# Antibody Fv replacements against a PemK/MazF family toxin

The target was a type II toxin-antitoxin system PemK/MazF family toxin from Eubacteriales.

Target sequence: MGEKGPGQVMLSEHPYLSLSIRKLTNTIKRNGTNYKPGDIVIAKISFSEANSGNAKVRPVLVISTESHNKNRNDLVVLKISSKSISDARWEIVIRDAKQTGLKIPSKIVCDGVKTVCKEDVRFIGRLDRLTLKKVKKNLENLLFGD

Starting Fv, numbered sequentially along each chain: VH: QVQLKQSDAELVKPGASVKISCKASGYTSKRQPVHWVKQKPEQGLDWIGYINLKNGNTKYNEKFKDKVTLTADKSSSTASMHLNSLTSEDSAVYFCKRDHKITEYWGQGTTLTVSS VL: DILMTQSHKFMSTSVGDRVSITCKASQDIDGDLAWYQQKPGRSPKVLIYSANYRDTGVPDRFTGSGSGTDFTLTISNVQSEDLTDYFCQQYNKLPLTFGVGTKLELK

Modelled complex:
Amino acid sequence: MGEKGPGQVMLSEHPYLSLSIRKLTNTIKRNGTNYKPGDIVIAKISFSEANSGNAKVRPVLVISTESHNKNRNDLVVLKISSKSISDARWEIVIRDAKQTGLKIPSKIVCDGVKTVCKEDVRFIGRLDRLTLKKVKKNLENLLFGD
Amino acid sequence: QVQLKQSDAELVKPGASVKISCKASGYTSKRQPVHWVKQKPEQGLDWIGYINLKNGNTKYNEKFKDKVTLTADKSSSTASMHLNSLTSEDSAVYFCKRDHKITEYWGQGTTLTVSS
Amino acid sequence: DILMTQSHKFMSTSVGDRVSITCKASQDIDGDLAWYQQKPGRSPKVLIYSANYRDTGVPDRFTGSGSGTDFTLTISNVQSEDLTDYFCQQYNKLPLTFGVGTKLELK
Repeated sequence: MGEKGPGQVMLSEHPYLSLSIRKLTNTIKRNGTNYKPGDIVIAKISFSEANSGNAKVRPVLVISTESHNKNRNDLVVLKISSKSISDARWEIVIRDAKQTGLKIPSKIVCDGVKTVCKEDVRFIGRLDRLTLKKVKKNLENLLFGD
Repeated sequence: QVQLKQSDAELVKPGASVKISCKASGYTSKRQPVHWVKQKPEQGLDWIGYINLKNGNTKYNEKFKDKVTLTADKSSSTASMHLNSLTSEDSAVYFCKRDHKITEYWGQGTTLTVSS
Repeated sequence: DILMTQSHKFMSTSVGDRVSITCKASQDIDGDLAWYQQKPGRSPKVLIYSANYRDTGVPDRFTGSGSGTDFTLTISNVQSEDLTDYFCQQYNKLPLTFGVGTKLELK
């Protein structure tokens, strides 16, 4: 399993990335232009849908495909929260936070769908594979289920 | 590279109006709003409002809505704050603030002095 | 409006010490809190977003903690350049509101 990733590290192409992001990329290698489903980023998110003048800086989960992320300026993301803020059916507790970069116990809010600009995010980690599977199933039910 | 440059300090008479400008340079996008903040000595900071440079949309702190008008010139990437009916209570340092990517950038501040 | 209270206007410390500056919100702000540093005659500089995420270039000695209503900025191994003003700001609800600040002074 001694893997080199499929792409190149892009740290040199993002001069505004924080030291925390660099430390994280030394632990979990990432091609800086290749955001993937399961990536956790810090992003600016608007308070108001109508007038987006005051944004919150929050961790979010990338759910858009690698193909989308390569070809567009935006990412499709889910909110991450430390509190219950929606119907419990759509909230998934993160039980394995070791690689996530999250600082407190958190939940994925699957009905908290947003788009963010790739330029307005900073990579902090990844969601574990099993929890990402639960998110995918939950989204399927939310969007296309009963 | 990314900079917010504010207009020079102003000394004005009570009852007058003033315009404080904030010019952005080095930004790649017009999506980030410009926020305005008032700082009086020993009284801390008050948020005044914001203006979106792309579409001109504004939001005001209710405390300032009758005192302040925010405008933007998209072509020059300049936001302006107009203060009317000045009193000594308006004497303060005024800052503009705008994000570039995740990092916050602040103007150098503009000192407004309303003569007593 | 959400009132942000910093209980100590002044705090004394020495270079090399560990100091904690507190901030209390009048209601739950869900971790939507930033910490700022301001040197005399300068504009504010953000240190911490979301209660505990350092902004780009901020030294590791600055640590944010807390959630809900009670927040702390901790400076470990205080340096001489750290002896200045610090204030919190909530961004959970408009209007955005600030604490009045805490001045960190040499003992």

All structures and binding outcomes described here were predicted computationally rather than measured.

## Round 1: light-chain D30→E

Light-chain D30→E, in CDR-L1, left predicted binding essentially unchanged. Glutamate formed the same salt bridge with target R58 as aspartate had, while the pose shifted and heavy-chain K101 lost its packing against target E119. Either acid appeared to serve, and the starting design remained the reference.

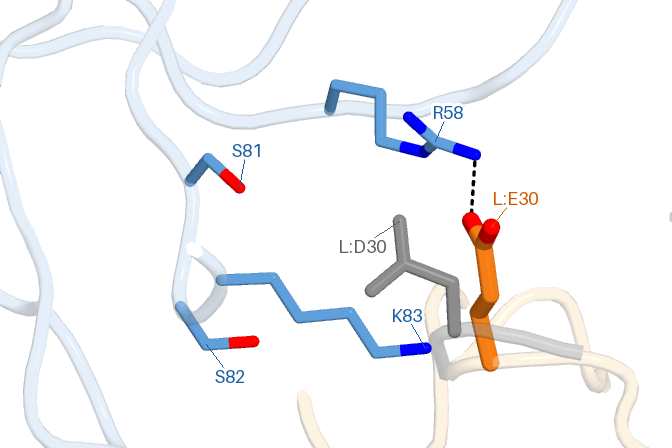
Light-chain D30→E near target R58, S81, S82 and K83, with the old side chain in gray, the new one in orange and target residues in blue. Dashes in these pictures mark polar contacts in a single prediction; some don't hold up in repeat predictions, and the text doesn't count them.

## Round 2: light-chain N52→D

Light-chain N52→D, in CDR-L2, was predicted to weaken binding sharply and was discarded. Asparagine had rested against target K103, but with aspartate the complex could not be modelled reliably. An acid beside a lysine might seem attractive, and the contacts did not explain the loss.

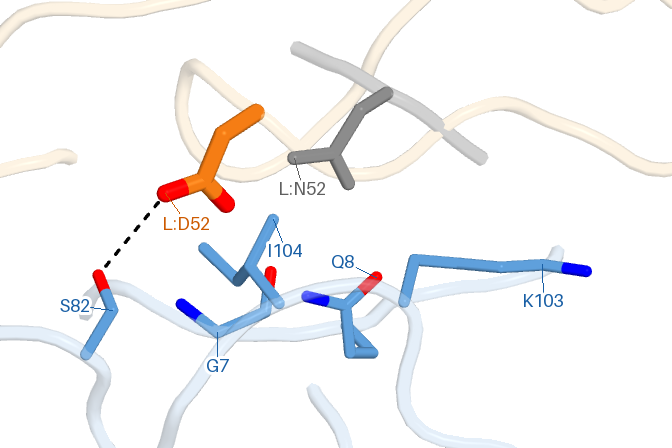
Light-chain N52→D, with target S82, K103 and I104.

## Round 3: heavy-chain D99→E

With heavy-chain D99→E, in CDR-H3, expected affinity stayed about the same. The longer acid retained the packing and salt bridge with target K44. As the pose moved, heavy-chain contacts formed with target K44, S52 and G53, while contacts with target K56, K83 and E119 lapsed. These changes may have cancelled out, and the reference kept aspartate.

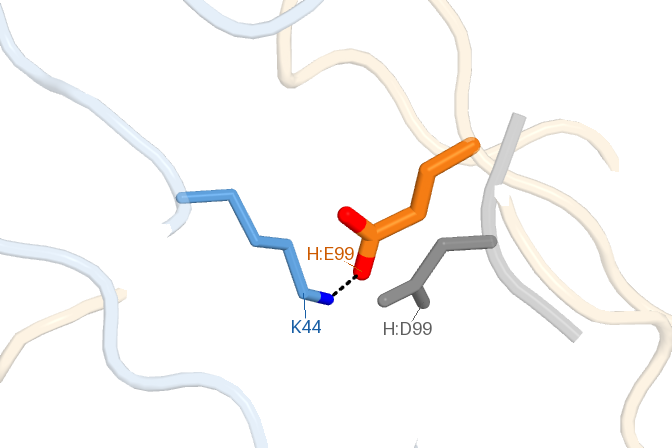
Heavy-chain D99→E beside target K44.

## Round 4: heavy-chain T28→K

Heavy-chain T28→K, in CDR-H1, was expected neither to help nor to hurt. Threonine had hydrogen-bonded to target E119, whereas lysine found no lasting partner in the shifted pose. That hydrogen bond therefore seemed dispensable, and the replacement was not adopted.

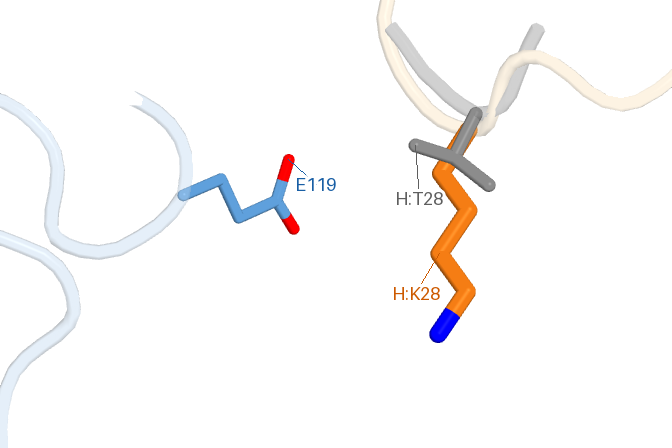
Heavy-chain T28→K near target E119.

## Round 5: heavy-chain Y50→W

Predicted binding was little altered by heavy-chain Y50→W, in CDR-H2. Tyrosine had packed against target G53 and hydrogen-bonded to its backbone; tryptophan preserved only the packing. Glycine leaves its backbone accessible to a flat ring, which may have mattered more than the hydroxyl. The reference was unchanged.

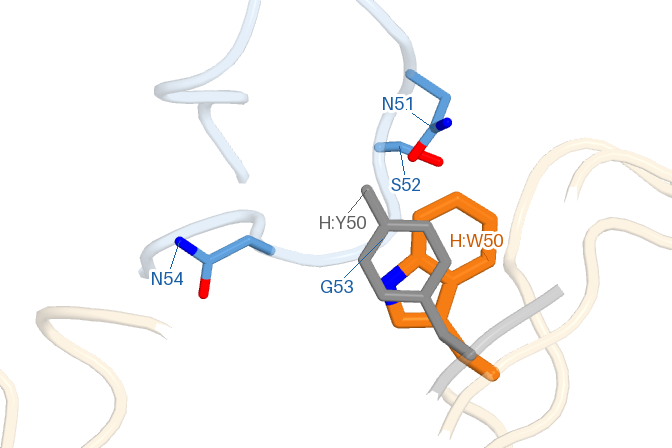
Heavy-chain Y50→W, with the target loop from N51 to N54.

## Round 6: heavy-chain D99→G

Heavy-chain D99→G was predicted to strengthen binding and became the new reference. Glycine gave up the salt bridge with target K44 and only grazed that residue. In the altered pose, however, heavy-chain Q32 packed against the lysine and hydrogen-bonded to it, and the backbone of heavy-chain K101 added another hydrogen bond. Removing the side chain may have given the lysine room to reach these partners, which neither acid had allowed.

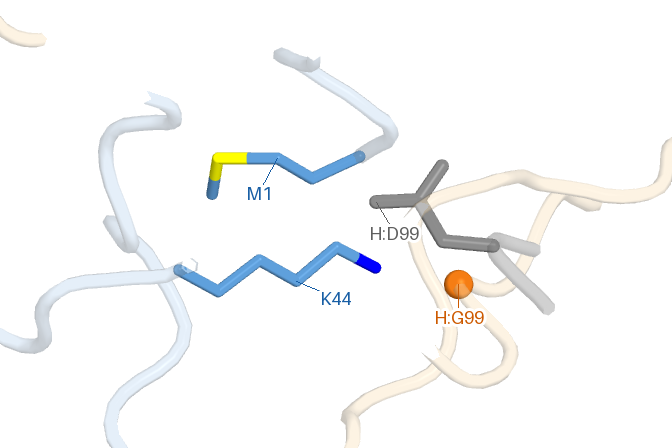
Heavy-chain D99→G, with target M1 and K44.

## Round 7: heavy-chain R31→W

Heavy-chain R31→W, in CDR-H1, was expected to reduce affinity severely. In the reference, arginine packed against target C117 and formed salt bridges with target E119 and D120. The tryptophan variant yielded no trustworthy pose, plausibly because a bulky, neutral ring could not satisfy this acidic patch. Arginine was retained.

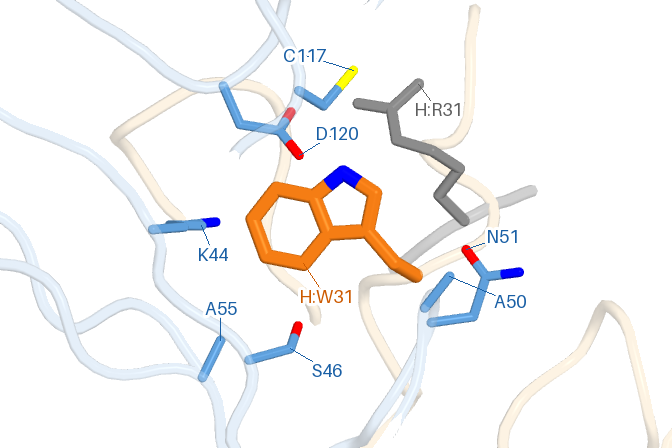
Heavy-chain R31→W laid onto the earlier design's pose, with target residues including K44, C117 and D120.

## Round 8: light-chain S50→E

Predicted binding was weaker with light-chain S50→E, in CDR-L2, so serine stayed. Its hydrogen bond to the backbone of target V57 gave way to glutamate packing along target V57, R58 and P59, without a salt bridge to the arginine. Heavy-chain Y50 regained a hydrogen bond to the backbone of target G53, but an unpaired charge pressed against the strand may have cost more.

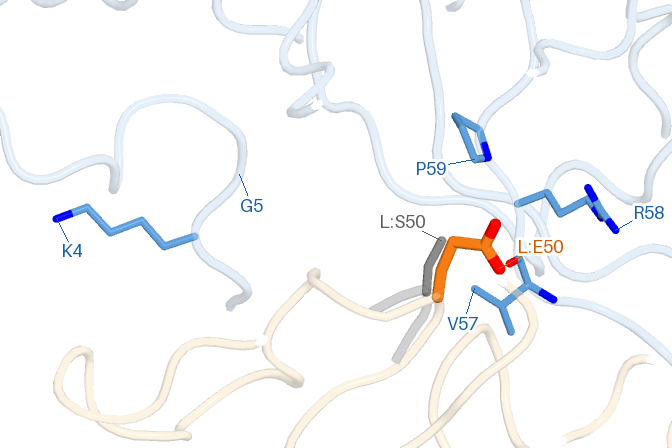
Light-chain S50→E beside target V57, R58 and P59.

## Round 9: light-chain Y53→F

Light-chain Y53→F, in CDR-L2, made no appreciable difference to predicted binding and was not carried forward. Both rings lay against target I42 and I124, with phenylalanine touching target P59 in place of K103. Light-chain Y91 also gained packing against target V57. The aromatic ring, rather than its hydroxyl, seemed to be what this hydrophobic patch required.

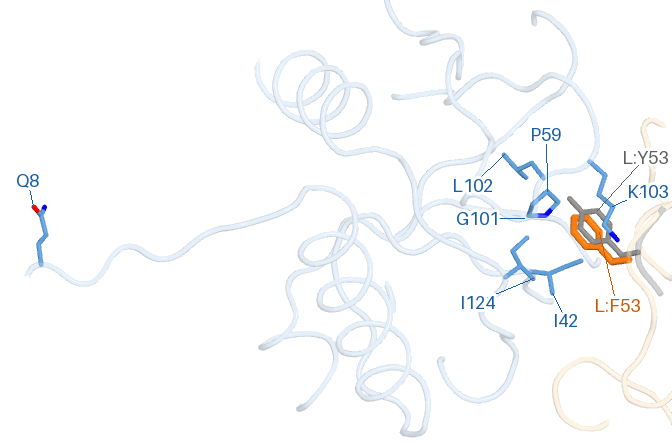
Light-chain Y53→F, with target I42, P59, K103 and I124.

## Round 10: heavy-chain K97→G

Heavy-chain K97→G, at the base of CDR-H3, was expected to hurt binding greatly and was set aside. Lysine had made no persistent contact with the target, yet no dependable pose emerged without it. The interface offered no explanation, although a flexible glycine here might have loosened the loop.

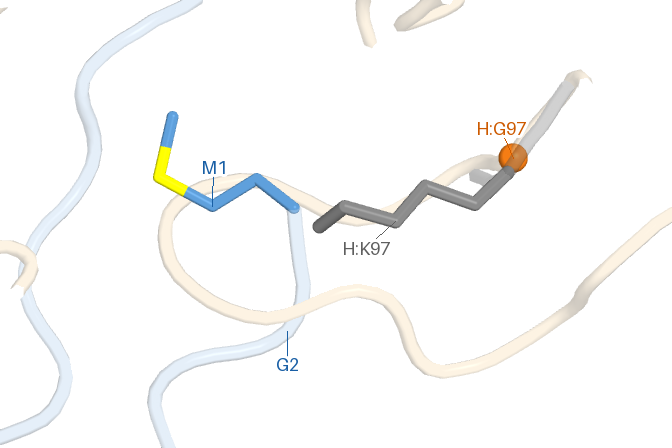
Heavy-chain K97→G laid onto the earlier design's pose, with target M1 and G2.

## Round 11: light-chain N92→D

Light-chain N92→D, in CDR-L3, was expected to enhance affinity and joined heavy-chain G99 in the reference. The residue kept its backbone hydrogen bond to target K56 and added a salt bridge to the same lysine. Nearby, light-chain D30 gained hydrogen bonds to target S81 and the backbone of S82, while heavy-chain hydrogen bonds to target G53, E119 and D120 were lost. Adding charge with little change of shape probably suited this basic surface.

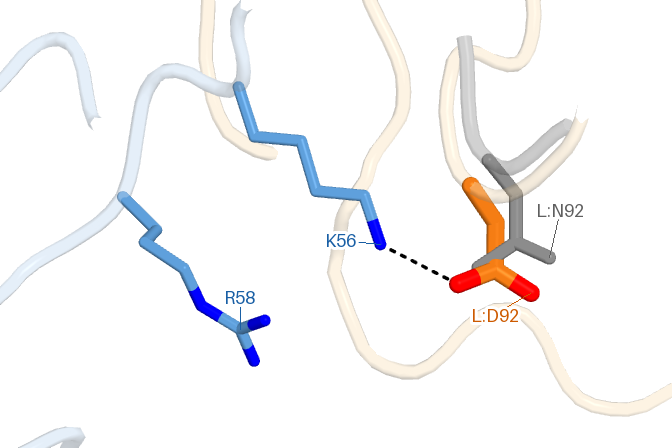
Light-chain N92→D near target K56 and R58.

## Round 12: light-chain N52→F

Predicted binding was stronger with light-chain N52→F, which was added to the reference. Asparagine had by then both packed against target K103 and bonded to it through the backbone. Phenylalanine lost the hydrogen bond but extended the packing to target I104, which light-chain S67 now also touched. Heavy-chain I102 exchanged contacts with target V121 and R122 for one with V57. Together with the aspartate result, this suggested that the site favored nonpolar coverage over negative charge.

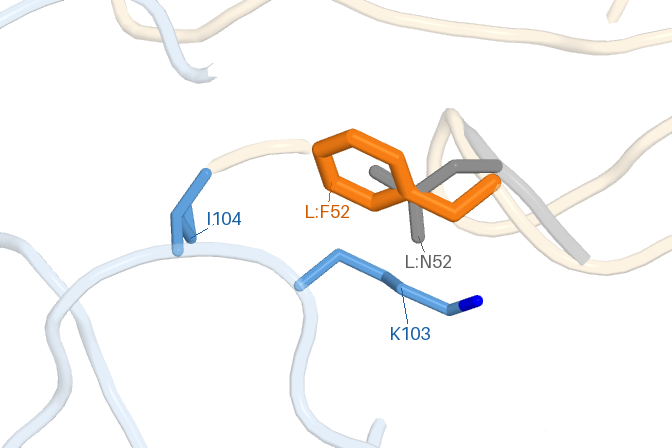
Light-chain N52→F beside target K103 and I104, with the old binder laid onto the new pose.

## Round 13: heavy-chain G99→D

Heavy-chain G99→D, restoring the original residue, was predicted to weaken binding. The packing and salt bridge with target K44 returned, but that lysine lost its hydrogen bonds to heavy-chain Q32 and the backbone of heavy-chain T103. This supported the inference that an acid here displaced a more favorable arrangement, and glycine was kept.

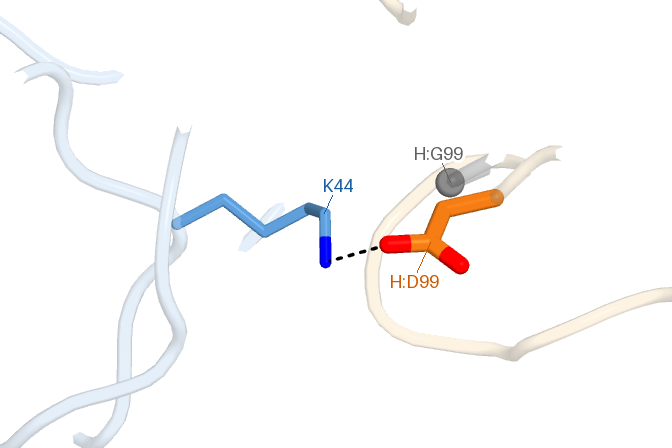
Heavy-chain G99→D beside target K44.

## Round 14: heavy-chain I102→L

Expected affinity held steady with heavy-chain I102→L, in CDR-H3. Both isomers packed against target I42 and A43, but leucine left target V57 and reached K44, D120, V121 and R122. The surface appeared to accept either aliphatic shape, and the reference retained isoleucine.

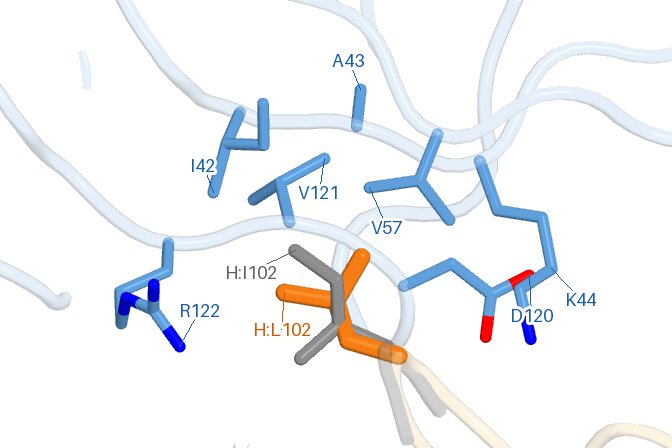
Heavy-chain I102→L, with target I42, A43, K44, V57 and D120 to R122.

## The final design and the target's preferences

The best design was the reference from round 12, carrying heavy-chain D99→G, light-chain N92→D and light-chain N52→F. Its predicted binding was much stronger than that of the starting Fv, and its interface was modelled with confidence.

Final sequence: VH: QVQLKQSDAELVKPGASVKISCKASGYTSKRQPVHWVKQKPEQGLDWIGYINLKNGNTKYNEKFKDKVTLTADKSSSTASMHLNSLTSEDSAVYFCKRGHKITEYWGQGTTLTVSS VL: DILMTQSHKFMSTSVGDRVSITCKASQDIDGDLAWYQQKPGRSPKVLIYSAFYRDTGVPDRFTGSGSGTDFTLTISNVQSEDLTDYFCQQYDKLPLTFGVGTKLELK

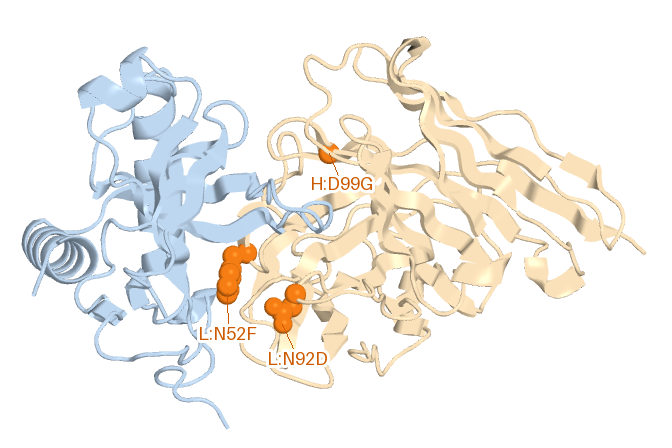
The final complex, with the target in pale blue, the binder in pale orange and the side chains that differ from the start as orange spheres.

The predictions favored matching charge where a side chain could reach its partner. Acids at light-chain positions 30, 32 and 92 engaged the basic surface of target K56, R58 and K83, while heavy-chain R31 paired with target E119 and D120. Target K44 was the exception, apparently better served by glycine at heavy-chain position 99 and hydrogen bonds from heavy-chain Q32 and the CDR-H3 backbone.

Elsewhere, the models favored nonpolar packing: phenylalanine at light-chain position 52 over target K103 and I104, an aromatic ring at light-chain position 53 against target I42 and I124, and isoleucine or leucine at heavy-chain position 102 against target I42 and A43. Either tyrosine or tryptophan at heavy-chain position 50 could cover target G53.

The predictions argued against glutamate in place of light-chain S50, aspartate at light-chain position 52, and tryptophan in place of heavy-chain R31. They also favored keeping heavy-chain K97 over glycine, even though it made no lasting contact with the target.